# Designing a minibinder against a TIGR01244 family phosphatase from Cyanophyceae

## The target and its site

The target is a TIGR01244 family phosphatase from Cyanophyceae, and the sequence used here may be only one domain of it. The binder is an 84-residue minibinder built from three helices. Every structure and every outcome below was calculated from models of the interface; nothing was measured at the bench.

Target sequence: MVQPKALADDFSVSPQLTEADFAELAAAGYKTVINNRPDGEEPGQLTAAAAQQLAQAQGLNYVHIPVKMPELTPAIVDQFSAAMADNPGPILAHCKSGTRSCLLWTLVAAKHNTMPLEELMQHTAQSGYDLTRMRPLIEQYINAG

Starting binder sequence: QNERDELERAFRRKERLFRELFKSALEEEPERKFFREMRRKFERLFRLFRRLLKRGLKSKELRKLFREIKEYFRIFLSRLFRDL

Computed backbone of the complex, before any changes:
Amino acid sequence: MVQPKALADDFSVSPQLTEADFAELAAAGYKTVINNRPDGEEPGQLTAAAAQQLAQAQGLNYVHIPVKMPELTPAIVDQFSAAMADNPGPILAHCKSGTRSCLLWTLVAAKHNTMPLEELMQHTAQSGYDLTRMRPLIEQYINAG
Amino acid sequence: QNERDELERAFRRKERLFRELFKSALEEEPERKFFREMRRKFERLFRLFRRLLKRGLKSKELRKLFREIKEYFRIFLSRLFRDL
């Protein structure tokens, strides 16, 4: 049973979804799934193509924006921001643990938000996602912009 | 000349990011031996890049070395964040 962690109204993150989770998300009122996990990270991983068909069967929008940490760019963050704006909420985003999805949300929030980075990181930590090790990446993104 | 300045700035951003991330990695990472070895290779690459900058080498040689630094940085990030 999936247990999403809310980061905002209409936006939650979770670890990797199983096949059974799509019906549960639809029943809980979610409208969109964003998958931030590249295919093939683990043996037996549910592929994005299979997940898209499962989502469609439940009436969920499905967006695949794969993220590998060395290849994270401002363009990918913009793609994620657009996906959040262009798709109906509630939105659930996931990767393996949820941390990459949480990081993307945080980068979007930092770019468009007057909240100090410390408050954003405290907020994500209270939701179960400790981004401390990624702080230098977050600061580089903010300072580049 | 413009390209050389851009390469130097890009190099300094990577160097700073590596040092910040490595400090965190060393303190908490169970694969400390692997990351210490990576640090030694990074420091050799950083010293070489700075030496080539001082010698005024052309952008082609600096670009080639910076591509190597970027590739090694990709490996570093992949191993550092392998469980996300």

The site on the target combines helical residues (Thr99, Arg100, Arg133, Met134, Pro136, Leu137 and Gln140) with loop residues (Met69, Pro70, Lys96 and Ser97). It is a mostly greasy surface with positive charge at Arg100, Arg133 and Lys96.

The starting binder meets it in three places. On helix 1, Leu17 and Leu21 rest against the target's Pro136 and Leu137, with Glu20 also on Pro136. On helix 2, Glu29 forms a salt bridge with the target's Arg133. On helix 3, Arg74 and Leu77 cover Pro70, and Phe81 sits among Met69, Arg133, Met134 and Leu137. The binder's last residue, Leu84, packs against Met69, Thr99, Arg100 and Met134, and its backbone hydrogen-bonds to Ser97.

## Around the target's Arg133

The first mutant carried serine 24 to arginine, glutamate 29 to leucine, leucine 80 to phenylalanine and aspartate 83 to histidine. Predicted affinity fell sharply, so the starting binder was kept. Glu29 had held the salt bridge with the target's Arg133, while the other three had made only slight contact with the target. The model could not place this mutant reliably, so its new contacts cannot be read. One likely factor is charge: the set removed two acids and added an arginine near a positively charged target residue.

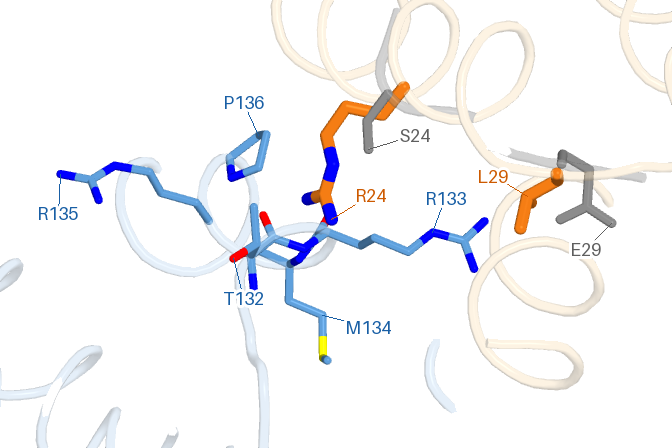
Serine 24 to arginine and glutamate 29 to leucine, laid onto the earlier design's pose near the target's Arg133 and Pro136, with the old side chains gray, the new ones orange and the target blue. Here and below, any dashes link polar atoms that lie close in one sampled model; some don't hold up in repeat predictions, and the text doesn't count them.

Another mutant of the starting binder combined glutamate 28 to tryptophan, glutamate 29 to glutamine, leucine 77 to lysine and phenylalanine 81 to tyrosine. Predicted affinity fell, and the starting binder stayed in place. Trp28 now packed on the target's Arg133, but Gln29 lost the salt bridge there, as an uncharged side chain must. Lys77 still covered Pro70 and its side chain hydrogen-bonded to that residue's backbone. Tyr81 kept all of Phe81's contacts and added a hydrogen bond to the backbone of Arg133. Elsewhere, Asp83 gained a salt bridge with Arg133, while Leu84 exchanged its backbone bonds to Ser97 for one to Arg100. With gains and losses so mixed, the contacts do not show which mutation did the harm.

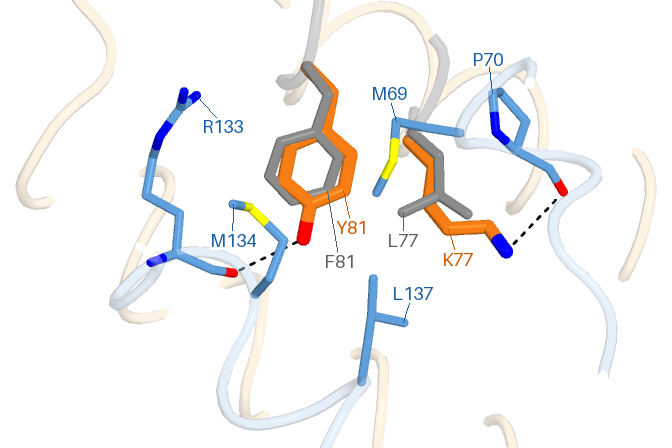
Phenylalanine 81 to tyrosine and leucine 77 to lysine, beside the target's Met69, Pro70, Arg133, Met134 and Leu137.

## The binder's last residue

The mutant with the single mutation leucine 84 to valine came next. Predicted affinity rose, and this became the best design so far, so valine 84 was carried forward. Val84 packed on the same four target residues as leucine had: Met69, Thr99, Arg100 and Met134. Its backbone now hydrogen-bonded to Arg100 instead of Ser97. Both side chains are nonpolar, so the gain may come from valine's smaller size, though the contacts alone do not prove it.

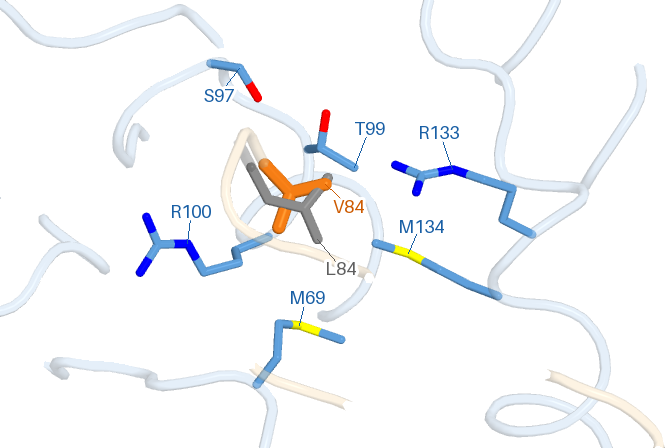
Leucine 84 to valine, against the target's Met69, Ser97, Thr99, Arg100, Arg133 and Met134.

At the same position, valine 84 to histidine was tried alone. Predicted affinity dropped steeply, and valine was retained. His84 made backbone hydrogen bonds to both Ser97 and Arg100, one more partner than valine had, yet it packed only on Thr99 and Met134 and gave up Met69 and Arg100. The probable reason is that a more polar ring is a poor replacement for a small greasy side chain here.

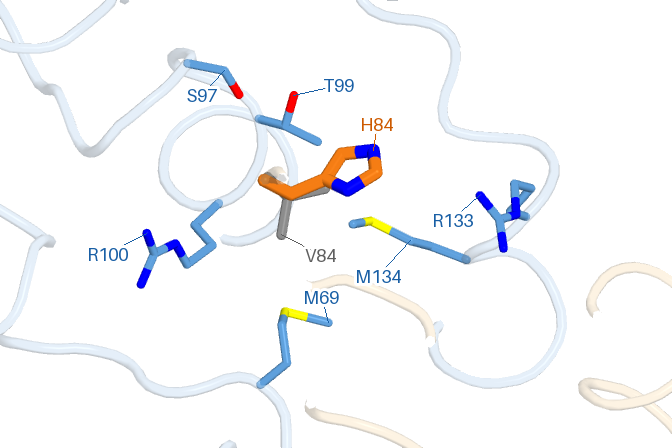
Valine 84 to histidine, with the target's Met69, Ser97, Thr99, Arg100, Arg133 and Met134.

A four-fold mutant then joined arginine 13 to lysine, serine 24 to glutamate, glutamate 28 to tryptophan and valine 84 to asparagine. Its predicted affinity was far lower, and none of the four was kept. Lys13 stayed at the fringe of the target's Gln140, as Arg13 had been. Glu24 moved into contact with Arg133. Trp28 kept its packing on Arg133 but lost the salt bridge that Glu28 had made in the best design so far. Asn84 regained backbone hydrogen bonds to Ser97 but packed only on Thr99 and Met134. Swapping a greasy residue for a polar one at 84 and removing a charge at 28 could both have contributed; the mutant does not separate them.

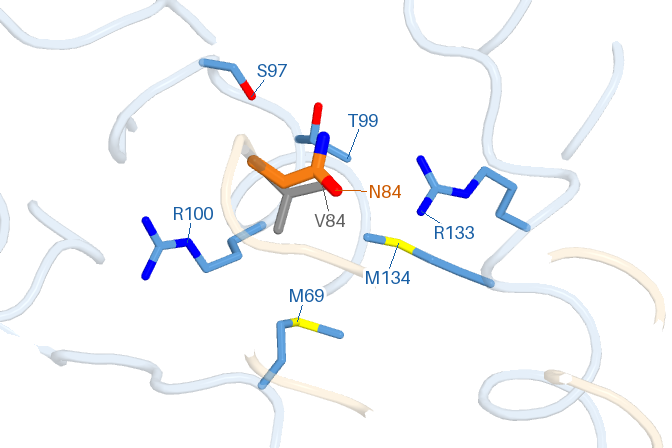
Valine 84 to asparagine, near the target's Met69, Ser97, Thr99, Arg100, Arg133 and Met134.

## Tail and first helix

Arginine 82 to lysine was a single mutation in the loop just before the binder's end. Predicted affinity was essentially unchanged, and arginine stayed. Arg82 had only grazed the target's Lys96, and Lys82 made no lasting contact at all. The charge was the same and little contact was at stake, which fits the flat result.

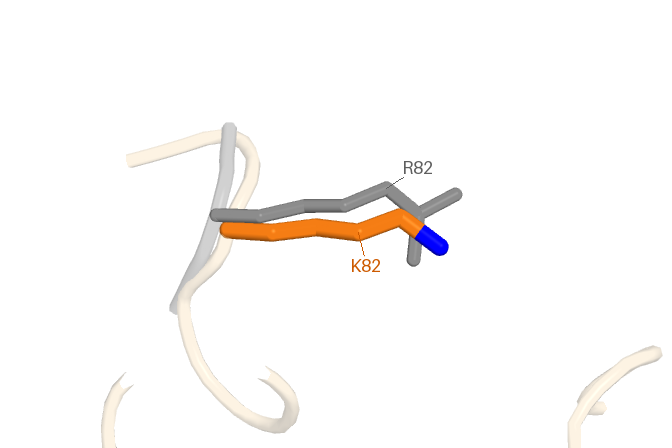
Arginine 82 to lysine, at a spot with no target residue close enough to be drawn.

The following mutant altered leucine 17 to asparagine, leucine 21 to isoleucine, glutamate 28 to valine and serine 78 to leucine. Predicted affinity fell a long way, and the best design so far was unchanged. Asn17 gave up the packing on Pro136 and Leu137 for a hydrogen bond to Gln140. Ile21 kept its contacts with Pro136 and Leu137, and Leu78 gained packing on Pro70. Val28 lost both the packing on Arg133 and the salt bridge with it. The likeliest costs are a polar residue on a greasy patch and a missing acid beside Arg133, but the two came together.

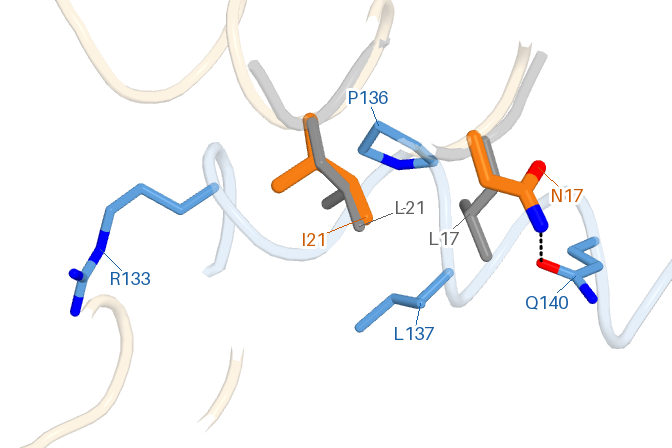
Leucine 21 to isoleucine and leucine 17 to asparagine, facing the target's Arg133, Pro136, Leu137 and Gln140.

In another mutant, glutamate 20 to arginine, arginine 74 to glutamate, phenylalanine 81 to leucine and valine 84 to tryptophan were combined. Predicted affinity fell heavily, and all four were dropped. Arg20 kept its place on Pro136 and gained a salt bridge with the target's Glu139. Glu74 still covered Pro70, but now sat near the target's Glu71, which carries the same charge. Leu81 touched only Met69 and Met134, losing Arg133 and Leu137. Trp84 kept valine's four packing partners, added Leu103 and Leu131, and made backbone hydrogen bonds to Ser97. More contact at 84 therefore did not rescue the set; the like charges at 74 and the smaller side chain at 81 are plausible costs.

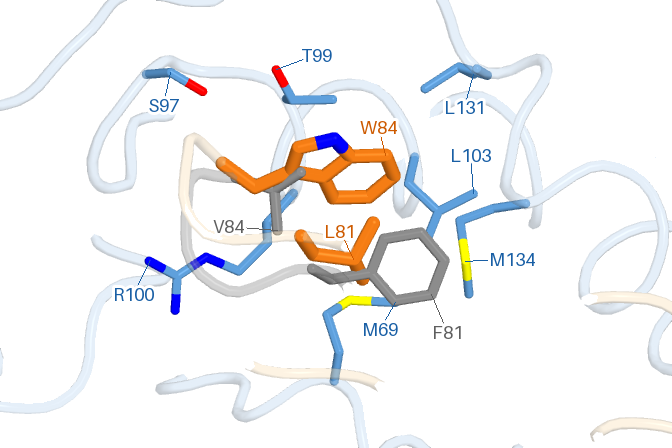
Valine 84 to tryptophan and phenylalanine 81 to leucine, among the target's Met69, Ser97, Thr99, Arg100, Leu103, Leu131 and Met134.

Glutamate 20 to leucine, serine 78 to alanine, arginine 82 to histidine and aspartate 83 to glutamate made up the next mutant. Predicted affinity was much reduced, and the best design so far stood. Before the change, Glu20 packed on Pro136, while Ser78, Arg82 and Asp83 lay at the margins near Pro70, Lys96 and Ser97. The model gave no dependable placement for the mutant, so there are no new contacts to explain the drop.

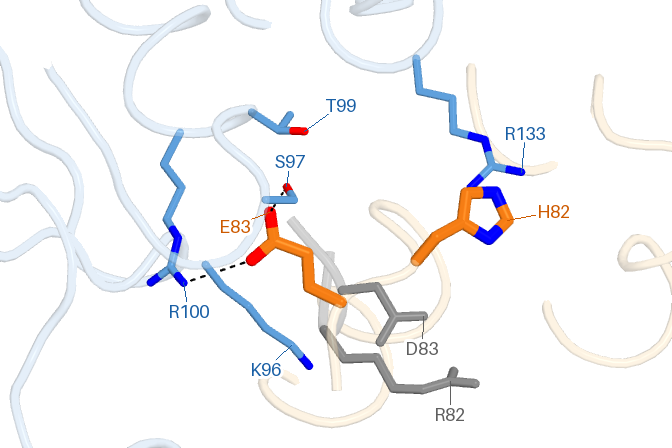
Aspartate 83 to glutamate and arginine 82 to histidine, near the target's Lys96, Ser97, Thr99, Arg100 and Arg133.

## Positions 84 and 81

Valine 84 to phenylalanine was made alone. Predicted affinity fell sharply, so valine 84 remained. Phe84 still packed on Met69, Thr99 and Met134, but it lost both the packing on Arg100 and the backbone hydrogen bond to it. Since phenylalanine is also greasy, its bulk is the probable problem.

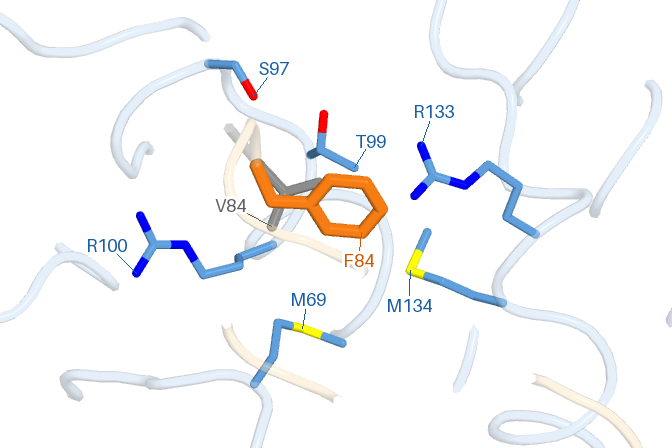
Valine 84 to phenylalanine, by the target's Met69, Ser97, Thr99, Arg100, Arg133 and Met134.

Phenylalanine 81 to histidine was likewise a lone mutation. The predicted affinity was far weaker, and phenylalanine was kept. Phe81 had reached Met69, Arg133, Met134 and Leu137; His81 held only Met69 and Met134. Histidine is aromatic but smaller and more polar, which probably suits this greasy pocket less well.

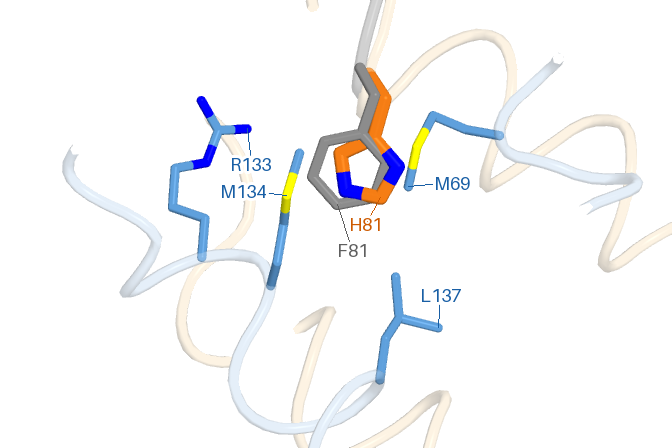
Phenylalanine 81 to histidine, within the target's Met69, Arg133, Met134 and Leu137.

One mutant brought together leucine 17 to phenylalanine, serine 24 to valine, glutamate 28 to aspartate and phenylalanine 81 to methionine. Predicted affinity again fell by a large margin, and nothing was carried forward. Phe17 kept Pro136 and Leu137 and added Gln140, Val24 packed on Arg133 and Pro136, and Asp28 preserved the salt bridge with Arg133. Met81 lost Leu137, as did Leu21 on helix 1. Those losses may matter, but they look small beside the size of the drop.

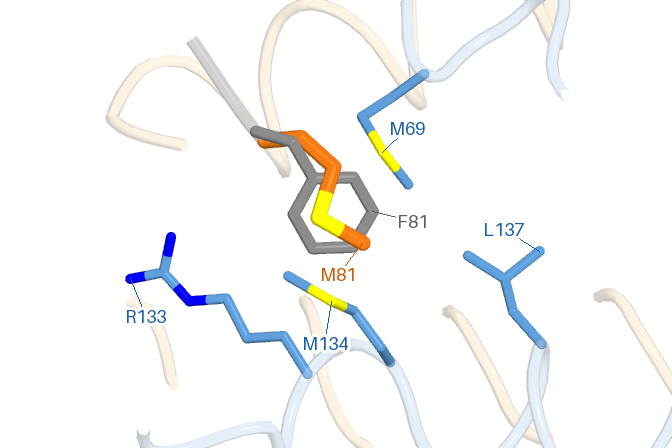
Phenylalanine 81 to methionine, with the target's Met69, Arg133, Met134 and Leu137.

Lysine 60 to arginine, arginine 74 to lysine, leucine 77 to isoleucine and phenylalanine 81 to tyrosine were then tried as a set. Predicted affinity came out about level, and the best design so far was retained. Residue 60 had no lasting contact with the target before or after. Lys74 stayed on Pro70, and Ile77 kept Pro70 while adding Met69. Tyr81 packed on Met69 and Met134, and its side chain hydrogen-bonded to the backbone of Arg133. Each replacement resembles the original in charge, greasiness or aromatic character, which may be why the set was tolerated.

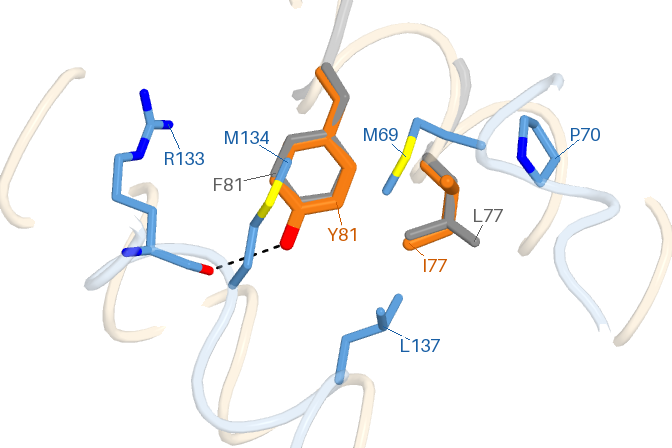
Phenylalanine 81 to tyrosine and leucine 77 to isoleucine, around the target's Met69, Pro70, Arg133, Met134 and Leu137.

## The Pro70 edge and the first helix

A mutant with arginine 13 to asparagine, leucine 52 to tyrosine, leucine 57 to lysine and arginine 74 to lysine followed. Predicted affinity rose, and all four mutations were carried forward alongside valine 84. Only position 74 packed on the target, and Lys74 covered Pro70 just as Arg74 had. Asn13 lost a slight touch on Gln140, and positions 52 and 57 made no steady contact with the target in either version. The contacts do not explain the gain, and it cannot be assigned to any one of the four.

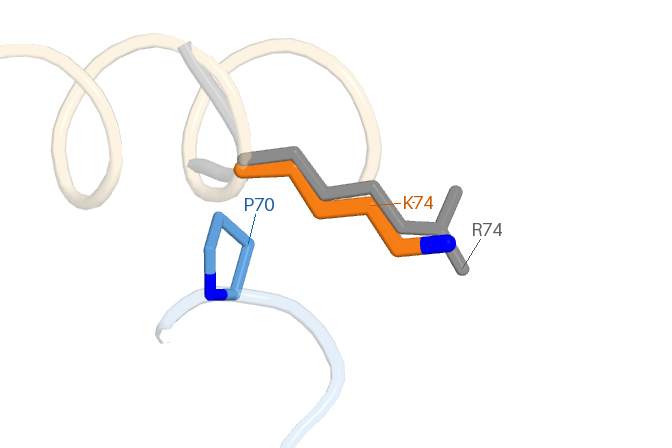
Arginine 74 to lysine, over the target's Pro70.

On this updated design, leucine 77 to isoleucine was tested alone. Predicted affinity stayed about the same, and leucine was left in place. Ile77 kept Pro70 and added packing on Met69. The two side chains are equally greasy and the same size, so the small difference in contact seems to count for little.

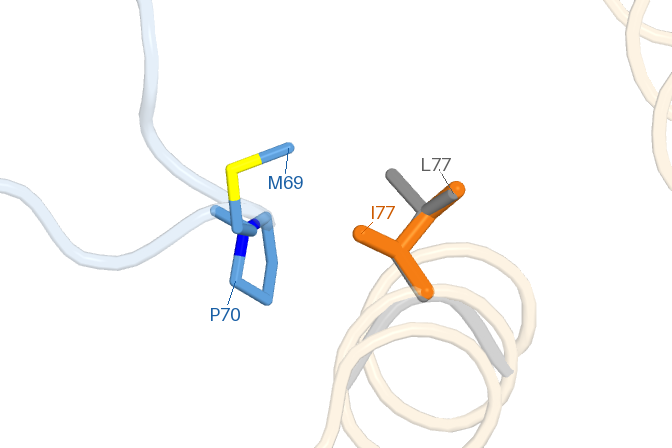
Leucine 77 to isoleucine, against the target's Met69 and Pro70.

Glutamate 20 to serine, glutamate 28 to glutamine, leucine 77 to isoleucine and leucine 80 to glutamate were next combined. Predicted affinity fell, and the best design so far held. Ser20 still met Pro136, and Gln28 packed on Arg133 without the salt bridge. Glu80 kept its backbone hydrogen bond to Arg133 and supplied a new salt bridge to it, while Leu17 also reached Gln140. Isoleucine 77 had been neutral alone, so the loss more likely lies among the other three. Moving the acid from 28 to 80 evidently did not make up for it.

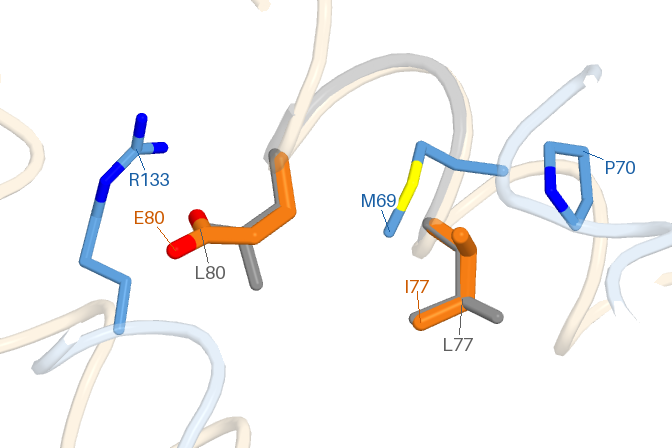
Leucine 77 to isoleucine and leucine 80 to glutamate, near the target's Met69, Pro70 and Arg133.

A further mutant held glutamate 20 to lysine, leucine 21 to tyrosine, glutamate 28 to asparagine and leucine 77 to phenylalanine. Predicted affinity fell sharply, and all four were rejected. Lys20 stayed on Pro136 and Phe77 on Pro70. Tyr21 kept Pro136 and Leu137, packed on Arg133 as well, and hydrogen-bonded to its backbone. Asn28 lost contact with Arg133, although Asp83 formed a salt bridge there and Lys74 formed one with Glu71. Replacing two acids with a lysine and a neutral residue near Arg133 is a plausible cost, though not an isolated one.

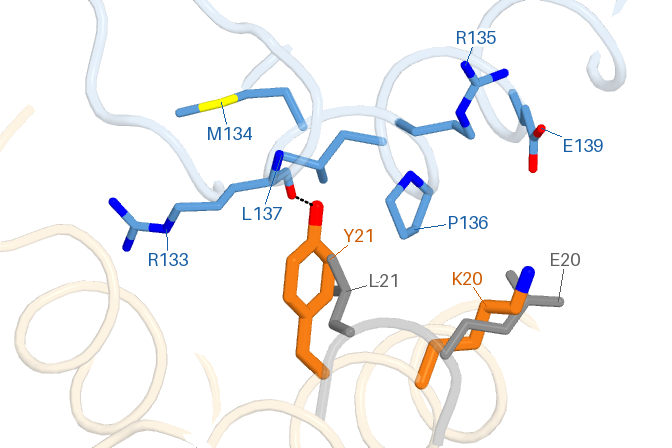
Leucine 21 to tyrosine and glutamate 20 to lysine, facing the target's Arg133, Met134, Arg135, Pro136, Leu137 and Glu139.

## The final design

The best design overall carries leucine 84 to valine, arginine 13 to asparagine, leucine 52 to tyrosine, leucine 57 to lysine and arginine 74 to lysine. Its predicted affinity is higher than the starting binder's, and its modelled interface is confident.

Final binder sequence: QNERDELERAFRNKERLFRELFKSALEEEPERKFFREMRRKFERLFRLFRRYLKRGKKSKELRKLFREIKEYFKIFLSRLFRDV

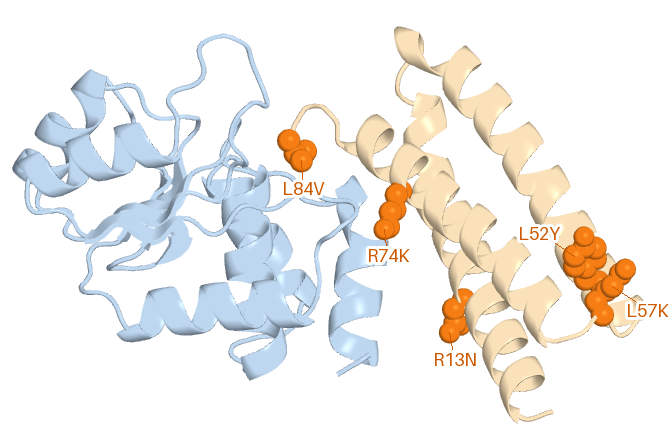
The whole final complex, with the target pale blue, the binder pale orange and the side chains that differ from the start shown as orange spheres.

## What this target wants from a binder

The predictions favor a small, greasy residue at binder position 84, beside the target's Met69, Thr99, Arg100 and Met134. Valine did better than leucine, and histidine and phenylalanine each did badly alone. Asparagine and tryptophan also appeared in poor mutants, though with other mutations. Extra contacts or backbone hydrogen bonds at this position did not guarantee a better prediction.

At position 81, they favor a large aromatic side chain among Met69, Arg133, Met134 and Leu137. Phenylalanine is the safest choice, and histidine is best avoided. Tyrosine was tolerated in one set but appeared in a weaker one, while leucine and methionine were seen only in poor combinations.

At position 77, leucine and isoleucine serve equally well over Pro70. Position 74 accepts arginine or lysine there; glutamate, which sits near the target's Glu71, is a doubtful choice.

On helix 1, leucines at 17 and 21 suit Pro136 and Leu137, and glutamate at 20 is worth keeping. No replacement at these three positions came with an improvement, but none was tested alone. The same caution applies to the acid at 28, which pairs with Arg133: every mutant that lost it was predicted to bind less well, yet one that kept the charge as aspartate also fell, so the salt bridge alone is not enough.

Finally, positions away from the target deserve attention. Three of the four mutations in the second improvement touched it slightly or not at all, and their separate effects remain unknown.